The target is the mRNA interferase RelE/StbE from Thermococcus.

Target sequence: MSSGGSWVYKLLFHREVLKDMKKIPPETQLRIKQVLQTLKIAPESIHKKPLKGYDDLFSVRVGDYRIIIEPNHEENIIFVWMISHRGKVYERLKRRKGE

Starting nanobody, numbered sequentially along the chain: QVQLVESGGGSVQAGGSLRLSCAASGRTVSFRAMAWFRQAPGKERENVAVITWKGGKTYYAESVKGRFTISRDNAKNTVYLQMNSLKPEDTAVYYCAAAEDDDDDDDYDSFWDYWGQGTQVTVSS

Folding the sequences together gives this model.
Amino acid sequence: MSSGGSWVYKLLFHREVLKDMKKIPPETQLRIKQVLQTLKIAPESIHKKPLKGYDDLFSVRVGDYRIIIEPNHEENIIFVWMISHRGKVYERLKRRKGE
Amino acid sequence: QVQLVESGGGSVQAGGSLRLSCAASGRTVSFRAMAWFRQAPGKERENVAVITWKGGKTYYAESVKGRFTISRDNAKNTVYLQMNSLKPEDTAVYYCAAAEDDDDDDDYDSFWDYWGQGTQVTVSS
């Protein structure tokens, strides 16, 4: 758990997210990393769209890619489920969640 | 098109203060937020402060909270970073970033659209 105040979040990543990132063009990887840095300290400044069919999941858009997150505000944790091309989110998420 | 220009960097002894400025120039653009990032040699760039345009809310990394203050000018598209009680670990290149306010905000990109070239801050013990 990173040392932070009530408005600083710890990011936790599904074990496959590193593989997700490696498949993304390097310039987009950089932008995603910058967005993740902002999510840690100012999550309310990042536009999040509720993910249809899931109560606690949100999609954050970075170009043609989506960062799928599950915020836990009680524990100051944001879990990153996946980073995927917009057209593959639901198919890949079902597999990753064991559905 | 849009250029962000940082100024105010320099060298200072530990415990000192510096004030960074970031001014936007070029075509007229409405921003929804501006931020300061920093990058020390061999480290990843980190977001240290964010200010939103609507509501004027401010956010800080824990490592700078209570020491740094982000603010903006009533004249639009200028942001400042007041850095007090500086420590050697604050030594870094500081970058200004801005996110454009998109008229179509249904599902807009969540990335920083514009970046400055950076200004060096060096804090000696």
């Amino acid at each position: 758990m990173s040392s932070g105040g009530s408005w600083v979040y710890k990011l936790l990543f599904h074990r496959e997210v590193l593989k997700d990132m490696k498949k993304i063009p390097p310039e987009t990887q950089l932008r995603i990393k910058q967005v993740l840095q902002t999510l840690k300290i100012a999550p309310e400044s990042i536009h999040k769209k509720p993910l249809k069919g899931y109560d606690d999941l949100f999609s954050v858009r970075v170009g043609d890619y989506r960062i799928i997150i599950e915020p836990n505000h009680e524990e100051n944790i944001i879990f990153v489920w996946m980073i995927s091309h917009r057209g593959k989110v639901y198919e890949r998420l079902k597999r990753r969640k064991g559905e | 098109q849009v250029q962000l220009v940082e100024s105010g960097g320099g060298s200072v002894q530990a415990g000192g203060s510096l004030r960074l400025s970031c001014a936007a120039s070029g075509r007229t653009v409405s921003f929804r937020a501006m931020a300061w990032f920093r990058q020390a040699p061999g480290k990843e760039r980190e977001n240290v402060a964010v200010i939103t345009w609507k509501g004027g809310k401010t956010y800080y990394a824990e490592s700078v909270k209570g020491r740094f203050t982000i603010s903006r000018d009533n004249a639009k598209n200028t942001v400042y970073l007041q850095m007090n009680s500086l420590k050697p670990e604050d030594t870094a290149v500081y970058y200004c970033a801005a996110a454009e306010d998109d008229d179509d905000d249904d599902d807009y990109d969540s990335f920083w659209d514009y970046w400055g070239q950076g200004t060096q801050v060096t804090v000696s013990s």

All structures and binding outcomes here are computed predictions, with no affinity measurements behind them.

## Round 1: Positions 107 and 108

Asp107Glu and Tyr108Ile alter the binder's CDR3, where both original residues graze the target's Arg61 and the tyrosine also brushes His47. The pair is predicted to be neutral and is not kept. Glu107 lies against Arg61 and forms a backbone hydrogen bond with it, while Ile108 rests on His47, but these closer contacts bring no evident gain.

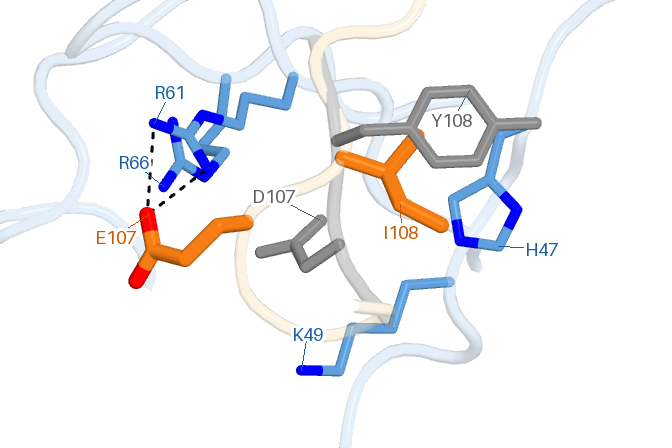
Tyr108Ile and Asp107Glu near target His47, Lys49, Arg61 and Arg66, with old side chains gray, new ones orange and target residues blue. Each close-up shows one of several predicted models, with close polar atoms joined by dashes; the text goes by what most predictions agree on, which may be fewer bonds.

## Round 2: Positions 59, 109 and 110

Tyr59Arg replaces a CDR2 ring lying on the target's Ile41, Ala42 and Glu44. Asp109Trp and Ser110Met enlarge CDR3 residues that skim target Arg61 and Val62. Predicted affinity falls steeply. No reliable pose emerges, so the damage cannot be traced to one substitution.

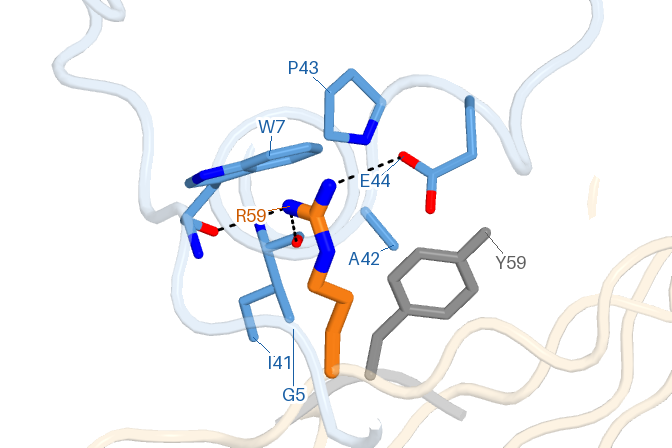
Tyr59Arg near target Trp7, Ile41, Ala42 and Glu44.

## Round 3: Position 107

Asp107Ser removes a binder charge at the fringe of the target's Arg61. Predicted affinity holds level, and the starting design stays. Serine makes a backbone hydrogen bond to Arg61, as glutamate did, which suggests that this bond needs no particular side chain.

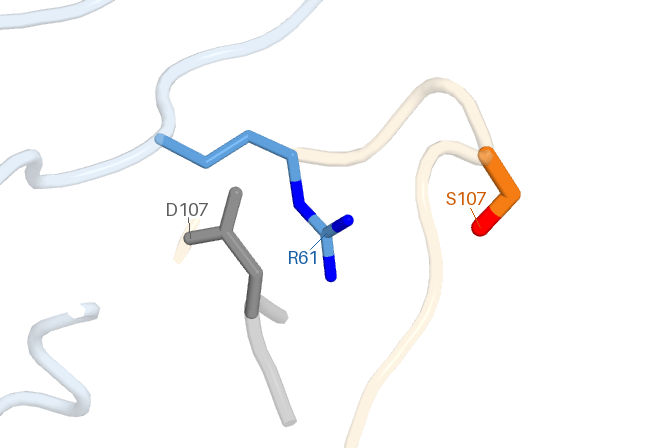
Asp107Ser beside target Arg61, with the old binder laid onto the new pose.

## Round 4: Positions 109 and 110

Asp109Asn and Ser110Gly change the binder residues lightly touching the target strand at Arg61 and Val62. The variant is expected to be a weaker binder. Its placement is uncertain, though lost charge or a floppier loop could contribute.

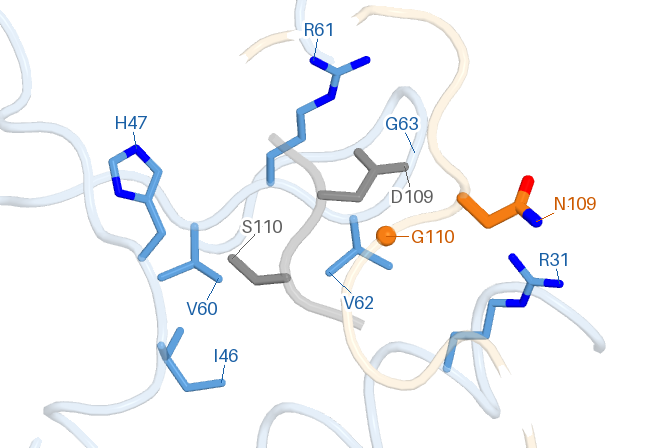
Asp109Asn and Ser110Gly laid onto the earlier pose, near target Arg61, Val62 and Gly63.

## Round 5: Positions 59 and 109

Tyr59Arg returns with Asp109Arg, changing the binder's contacts around target Glu44 and Arg61, respectively. The predicted effect is neutral, and neither is retained. Arg59 forms a salt bridge with Glu44 and leans on target Trp7, Ile41 and Ala42. Arg109 makes a backbone hydrogen bond to Arg61, and binder Asp107 pairs with target Arg66 and Arg86. The new ion pairs may merely offset the cost of bringing positive charge to a basic surface.

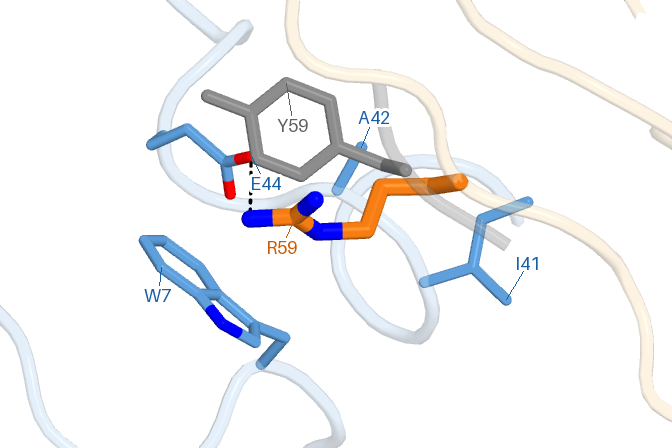
Tyr59Arg with target Trp7, Ile41, Ala42 and Glu44.

## Round 6: Position 105

Asp105Glu lengthens a CDR3 side chain that just reaches the target's His47. The modelled interaction is essentially unchanged. Glutamate grazes target Arg61 instead, apparently too peripheral to matter, and is not adopted.

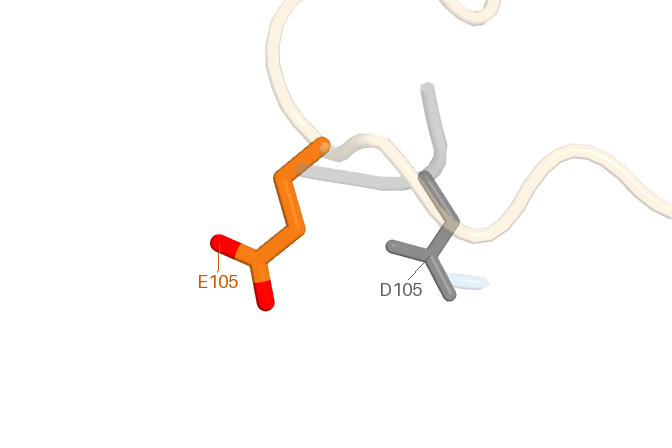
Asp105Glu, with no target residue close enough to draw.

## Round 7: Positions 59, 105 and 110

Tyr59Ile removes the binder's ring from target Ile41, Ala42 and Glu44, while Asp105Gly and Ser110Pro replace marginal contacts with His47 and the Arg61 strand. The combination is predicted to be strongly deleterious. There is no dependable pose to explain why, although glycine and proline can both reshape a loop.

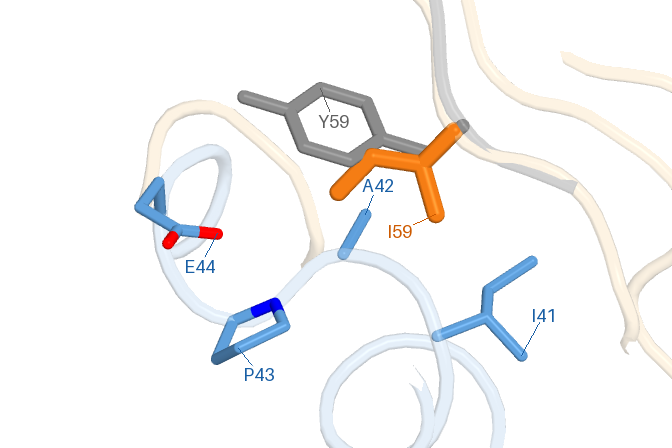
Tyr59Ile laid onto the earlier pose, near target Ile41, Ala42, Pro43 and Glu44.

## Round 8: Positions 108, 110 and 112

Tyr108Gln and Ser110Met replace binder residues loosely touching the target around Arg61. Trp112Tyr changes a ring that rests on and hydrogen-bonds to the target's helical Thr38. Predicted affinity rises, making this the best design so far.

Met110 nestles among target Val35, Ile46, His47 and Val60, and its backbone pairs with that of Arg61. Gln108 lies on His47, Tyr112 preserves the Thr38 hydrogen bond, and binder Asp107 gains a salt bridge to target Arg66. A flexible, nonpolar methionine plausibly fills a hydrophobic patch that serine could not, but the three substitutions share the credit.

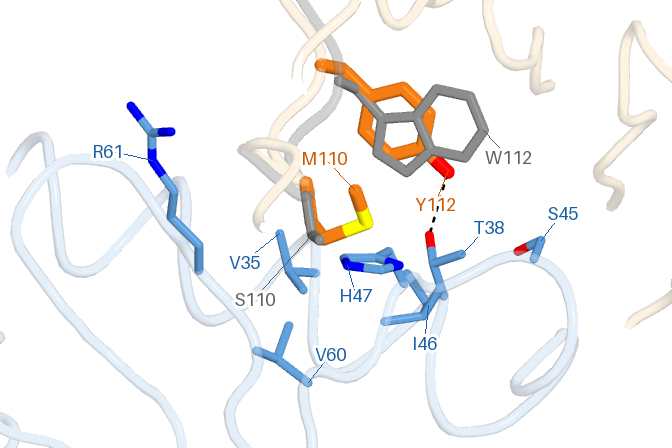
Ser110Met and Trp112Tyr among target Val35, Thr38, Ile46, His47, Val60 and Arg61.

## Round 9: Positions 59, 107 and 109

Tyr59Met removes the binder's hydrogen bond to target Glu44. Asp107Tyr and Asp109Lys replace acids now salt-bridged to target Arg66 and Arg61, respectively. The modelled interaction gets much weaker, and no convincing pose remains. Giving up both ion pairs at once is a possible cause, though position 59 may contribute.

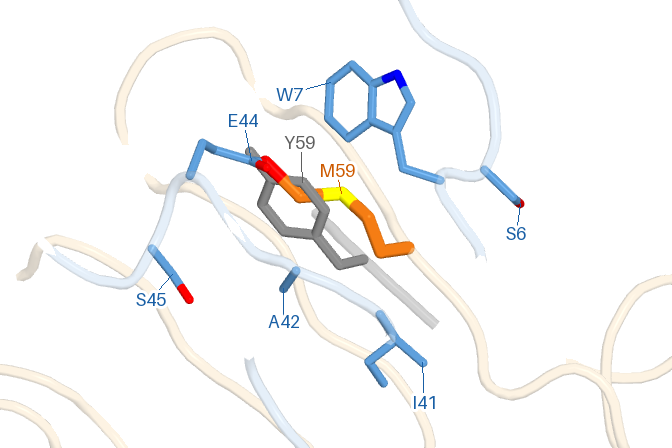
Tyr59Met near target Ser6, Ile41, Ala42 and Glu44.

## Round 10: Position 99

Ala99Ile enlarges a residue near the start of CDR3 that has no lasting contact with the target. The predicted effect is strongly positive, and the substitution is carried forward. Ile99 also stays clear of the target. Binder Arg45 gains a backbone hydrogen bond to target Gln37, while a few packing contacts disappear. These shifts hardly explain the gain; the branched side chain may brace CDR3 from within.

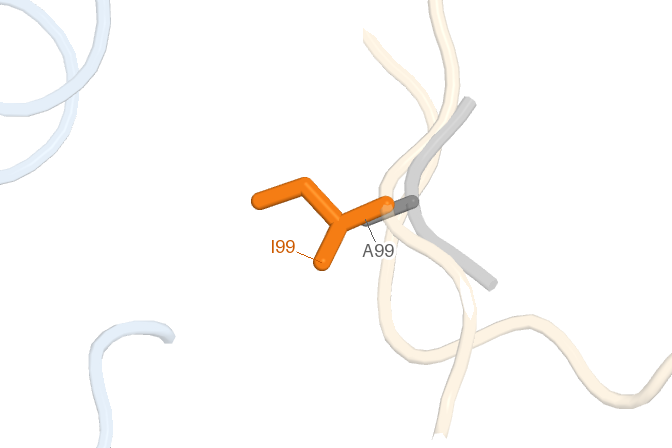
Ala99Ile, with no target residue within drawing range.

## Round 11: Positions 59, 104 and 109

Tyr59Phe removes the hydroxyl from the binder's ring on target Gly5, Ala42 and Glu44. Asp104Thr and Asp109Glu alter acids that pair with target Arg61. Predicted affinity is about the same, so the best design so far stands. Phe59 covers much the same patch, Thr104 lets go, and Glu109 keeps a hydrogen bond to the target's Gly63 backbone. Neither salt bridge survives, suggesting that these two are dispensable here.

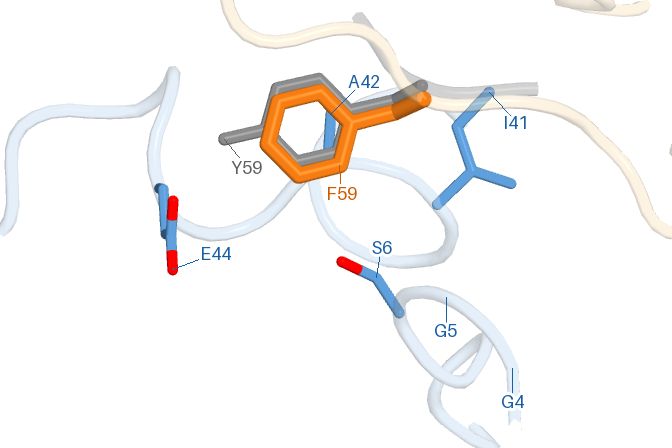
Tyr59Phe near target Gly5, Ile41, Ala42 and Glu44.

## Round 12: Positions 107 and 108

Asp107Trp replaces the binder acid that touches target Lys49 and Arg61 and pairs with Arg66, while Gln108His changes the residue on target His47. This variant is expected to be a weaker binder. Trp107 spreads over the target's Ser59–Arg61 strand, and His108 adds a backbone hydrogen bond to His47. However, the Arg66 salt bridge is gone, as is that between binder Asp109 and Arg61. Broader contact apparently cannot repay the lost charge pairing.

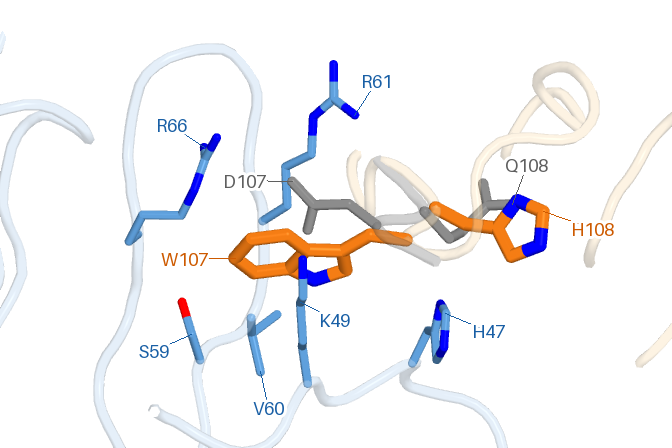
Asp107Trp and Gln108His against target His47, Lys49, Ser59, Val60, Arg61 and Arg66.

## Round 13: Positions 53 and 111

Trp53Met changes a CDR2 residue with no persistent target contact, and Phe111Gln replaces a CDR3 ring lying against the target's helical Arg31. The pair is predicted to be beneficial and joins the best design so far. Gln111 keeps the packing and adds a hydrogen bond to Arg31, a natural partner for an amide. That may explain the gain, although an indirect effect of Met53, still off the interface, cannot be excluded.

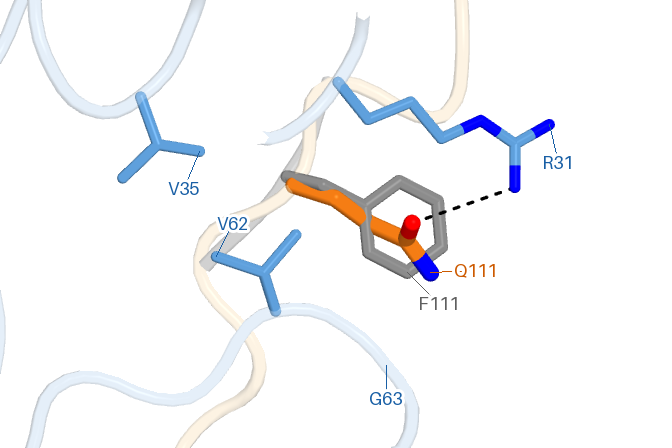
Phe111Gln near target Arg31, Val35, Val62 and Gly63.

## Round 14: Position 112

Tyr112Met removes the binder's ring from target Gln34 and Thr38, along with its hydrogen bond to the latter. Predicted affinity drops sharply. Methionine only brushes Thr38. Tryptophan and tyrosine both hydrogen-bond here, so the site appears to want an aromatic ring bearing a polar group.

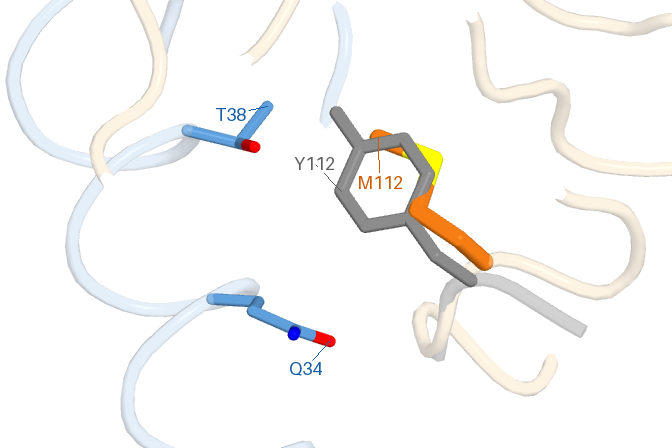
Tyr112Met beside target Gln34 and Thr38.

## Round 15: Positions 50, 59 and 110

Val50Tyr and Tyr59His alter the CDR2 residues flanking target Ala42, and Met110Ser shortens the binder's reach toward target Val35, Ile46 and Val60. The predicted effect is strongly negative. Without a trustworthy pose, crowding at position 50 and an emptied hydrophobic patch are only candidate explanations.

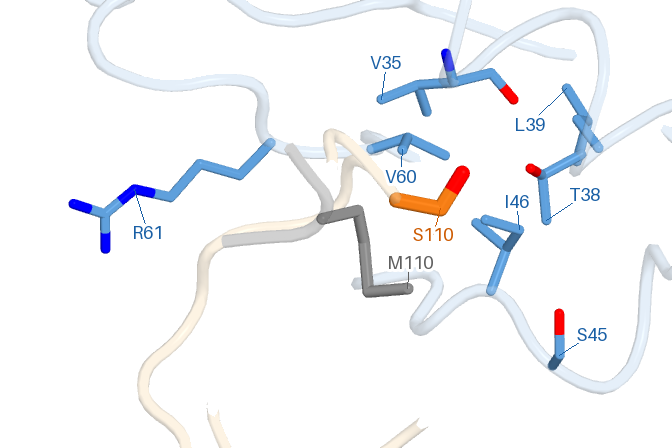
Met110Ser laid onto the earlier pose, near target Val35, Ile46, Val60 and Arg61.

## Round 16: Position 32

Arg32Trp changes a CDR1 residue that skims the target's Ser45 and His47. The modelled interaction becomes far weaker. Trp32 hydrogen-bonds to the Ser45 backbone, but binder Asp109 loses its salt bridge to target Arg61. That bridge seemed dispensable in round 11, so the contacts explain little; the arginine may help organize the acidic CDR3.

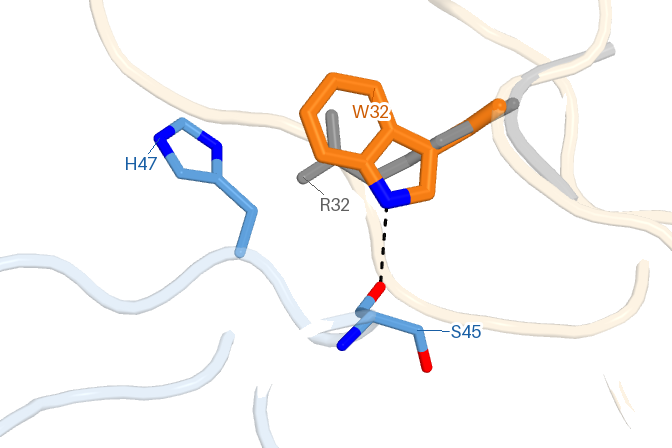
Arg32Trp beside target Ser45 and His47.

## Round 17: Positions 50, 58 and 105

Val50Tyr enlarges the binder residue on target Ile41 and Ala42. Thr58Ser trims one grazing target Ser6, and Asp105Tyr replaces one with no stable contact. The variant is expected to be a much weaker binder and cannot be placed reliably. Val50Tyr also featured in round 15, which casts suspicion on bulk there without isolating it.

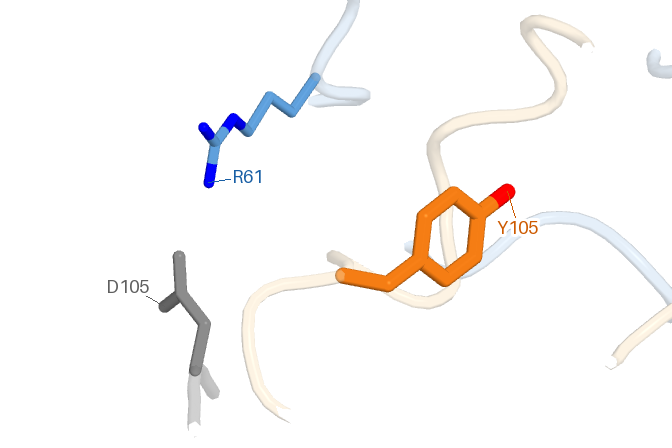
Asp105Tyr laid onto the earlier pose, near target Arg61.

## What the target wants

The best design overall comes from round 13 and carries Trp53Met, Ala99Ile, Tyr108Gln, Ser110Met, Phe111Gln and Trp112Tyr. It is expected to be a much stronger binder than the starting nanobody, and its interface is modelled with confidence.

Final sequence: QVQLVESGGGSVQAGGSLRLSCAASGRTVSFRAMAWFRQAPGKERENVAVITMKGGKTYYAESVKGRFTISRDNAKNTVYLQMNSLKPEDTAVYYCAAIEDDDDDDDQDMQYDYWGQGTQVTVSS

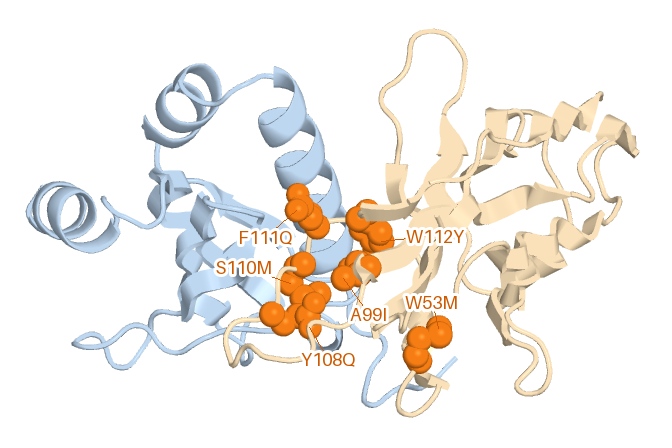
The final complex, with the target pale blue, the binder pale orange and substituted side chains as orange spheres.

The predictions favor a CDR3 that matches each patch of the target: a hydrogen-bonding aromatic at 112 for Thr38, an amide at 111 for Arg31, and methionine at 110 among Val35, Ile46 and Val60. Aspartates at binder positions 107 and 109 suit the target's Arg66 and Arg61, though both positions accept some alternatives. Behind the interface, isoleucine is clearly preferred to alanine at binder position 99.

The binder's framework residues Phe37, Arg45, Asn47 and Trp115 line the target helix from Gln34 to Ile41, and its Val50 and Tyr59 cover Ala42. Phenylalanine and arginine appear tolerated at 59.

The predictions argue most directly against methionine at binder position 112 and tryptophan at 32. Combined substitutions also caution against bulky rings at 50, 107 and 109, and against glycine or proline at 110. Added contact alone does not ensure a predicted gain.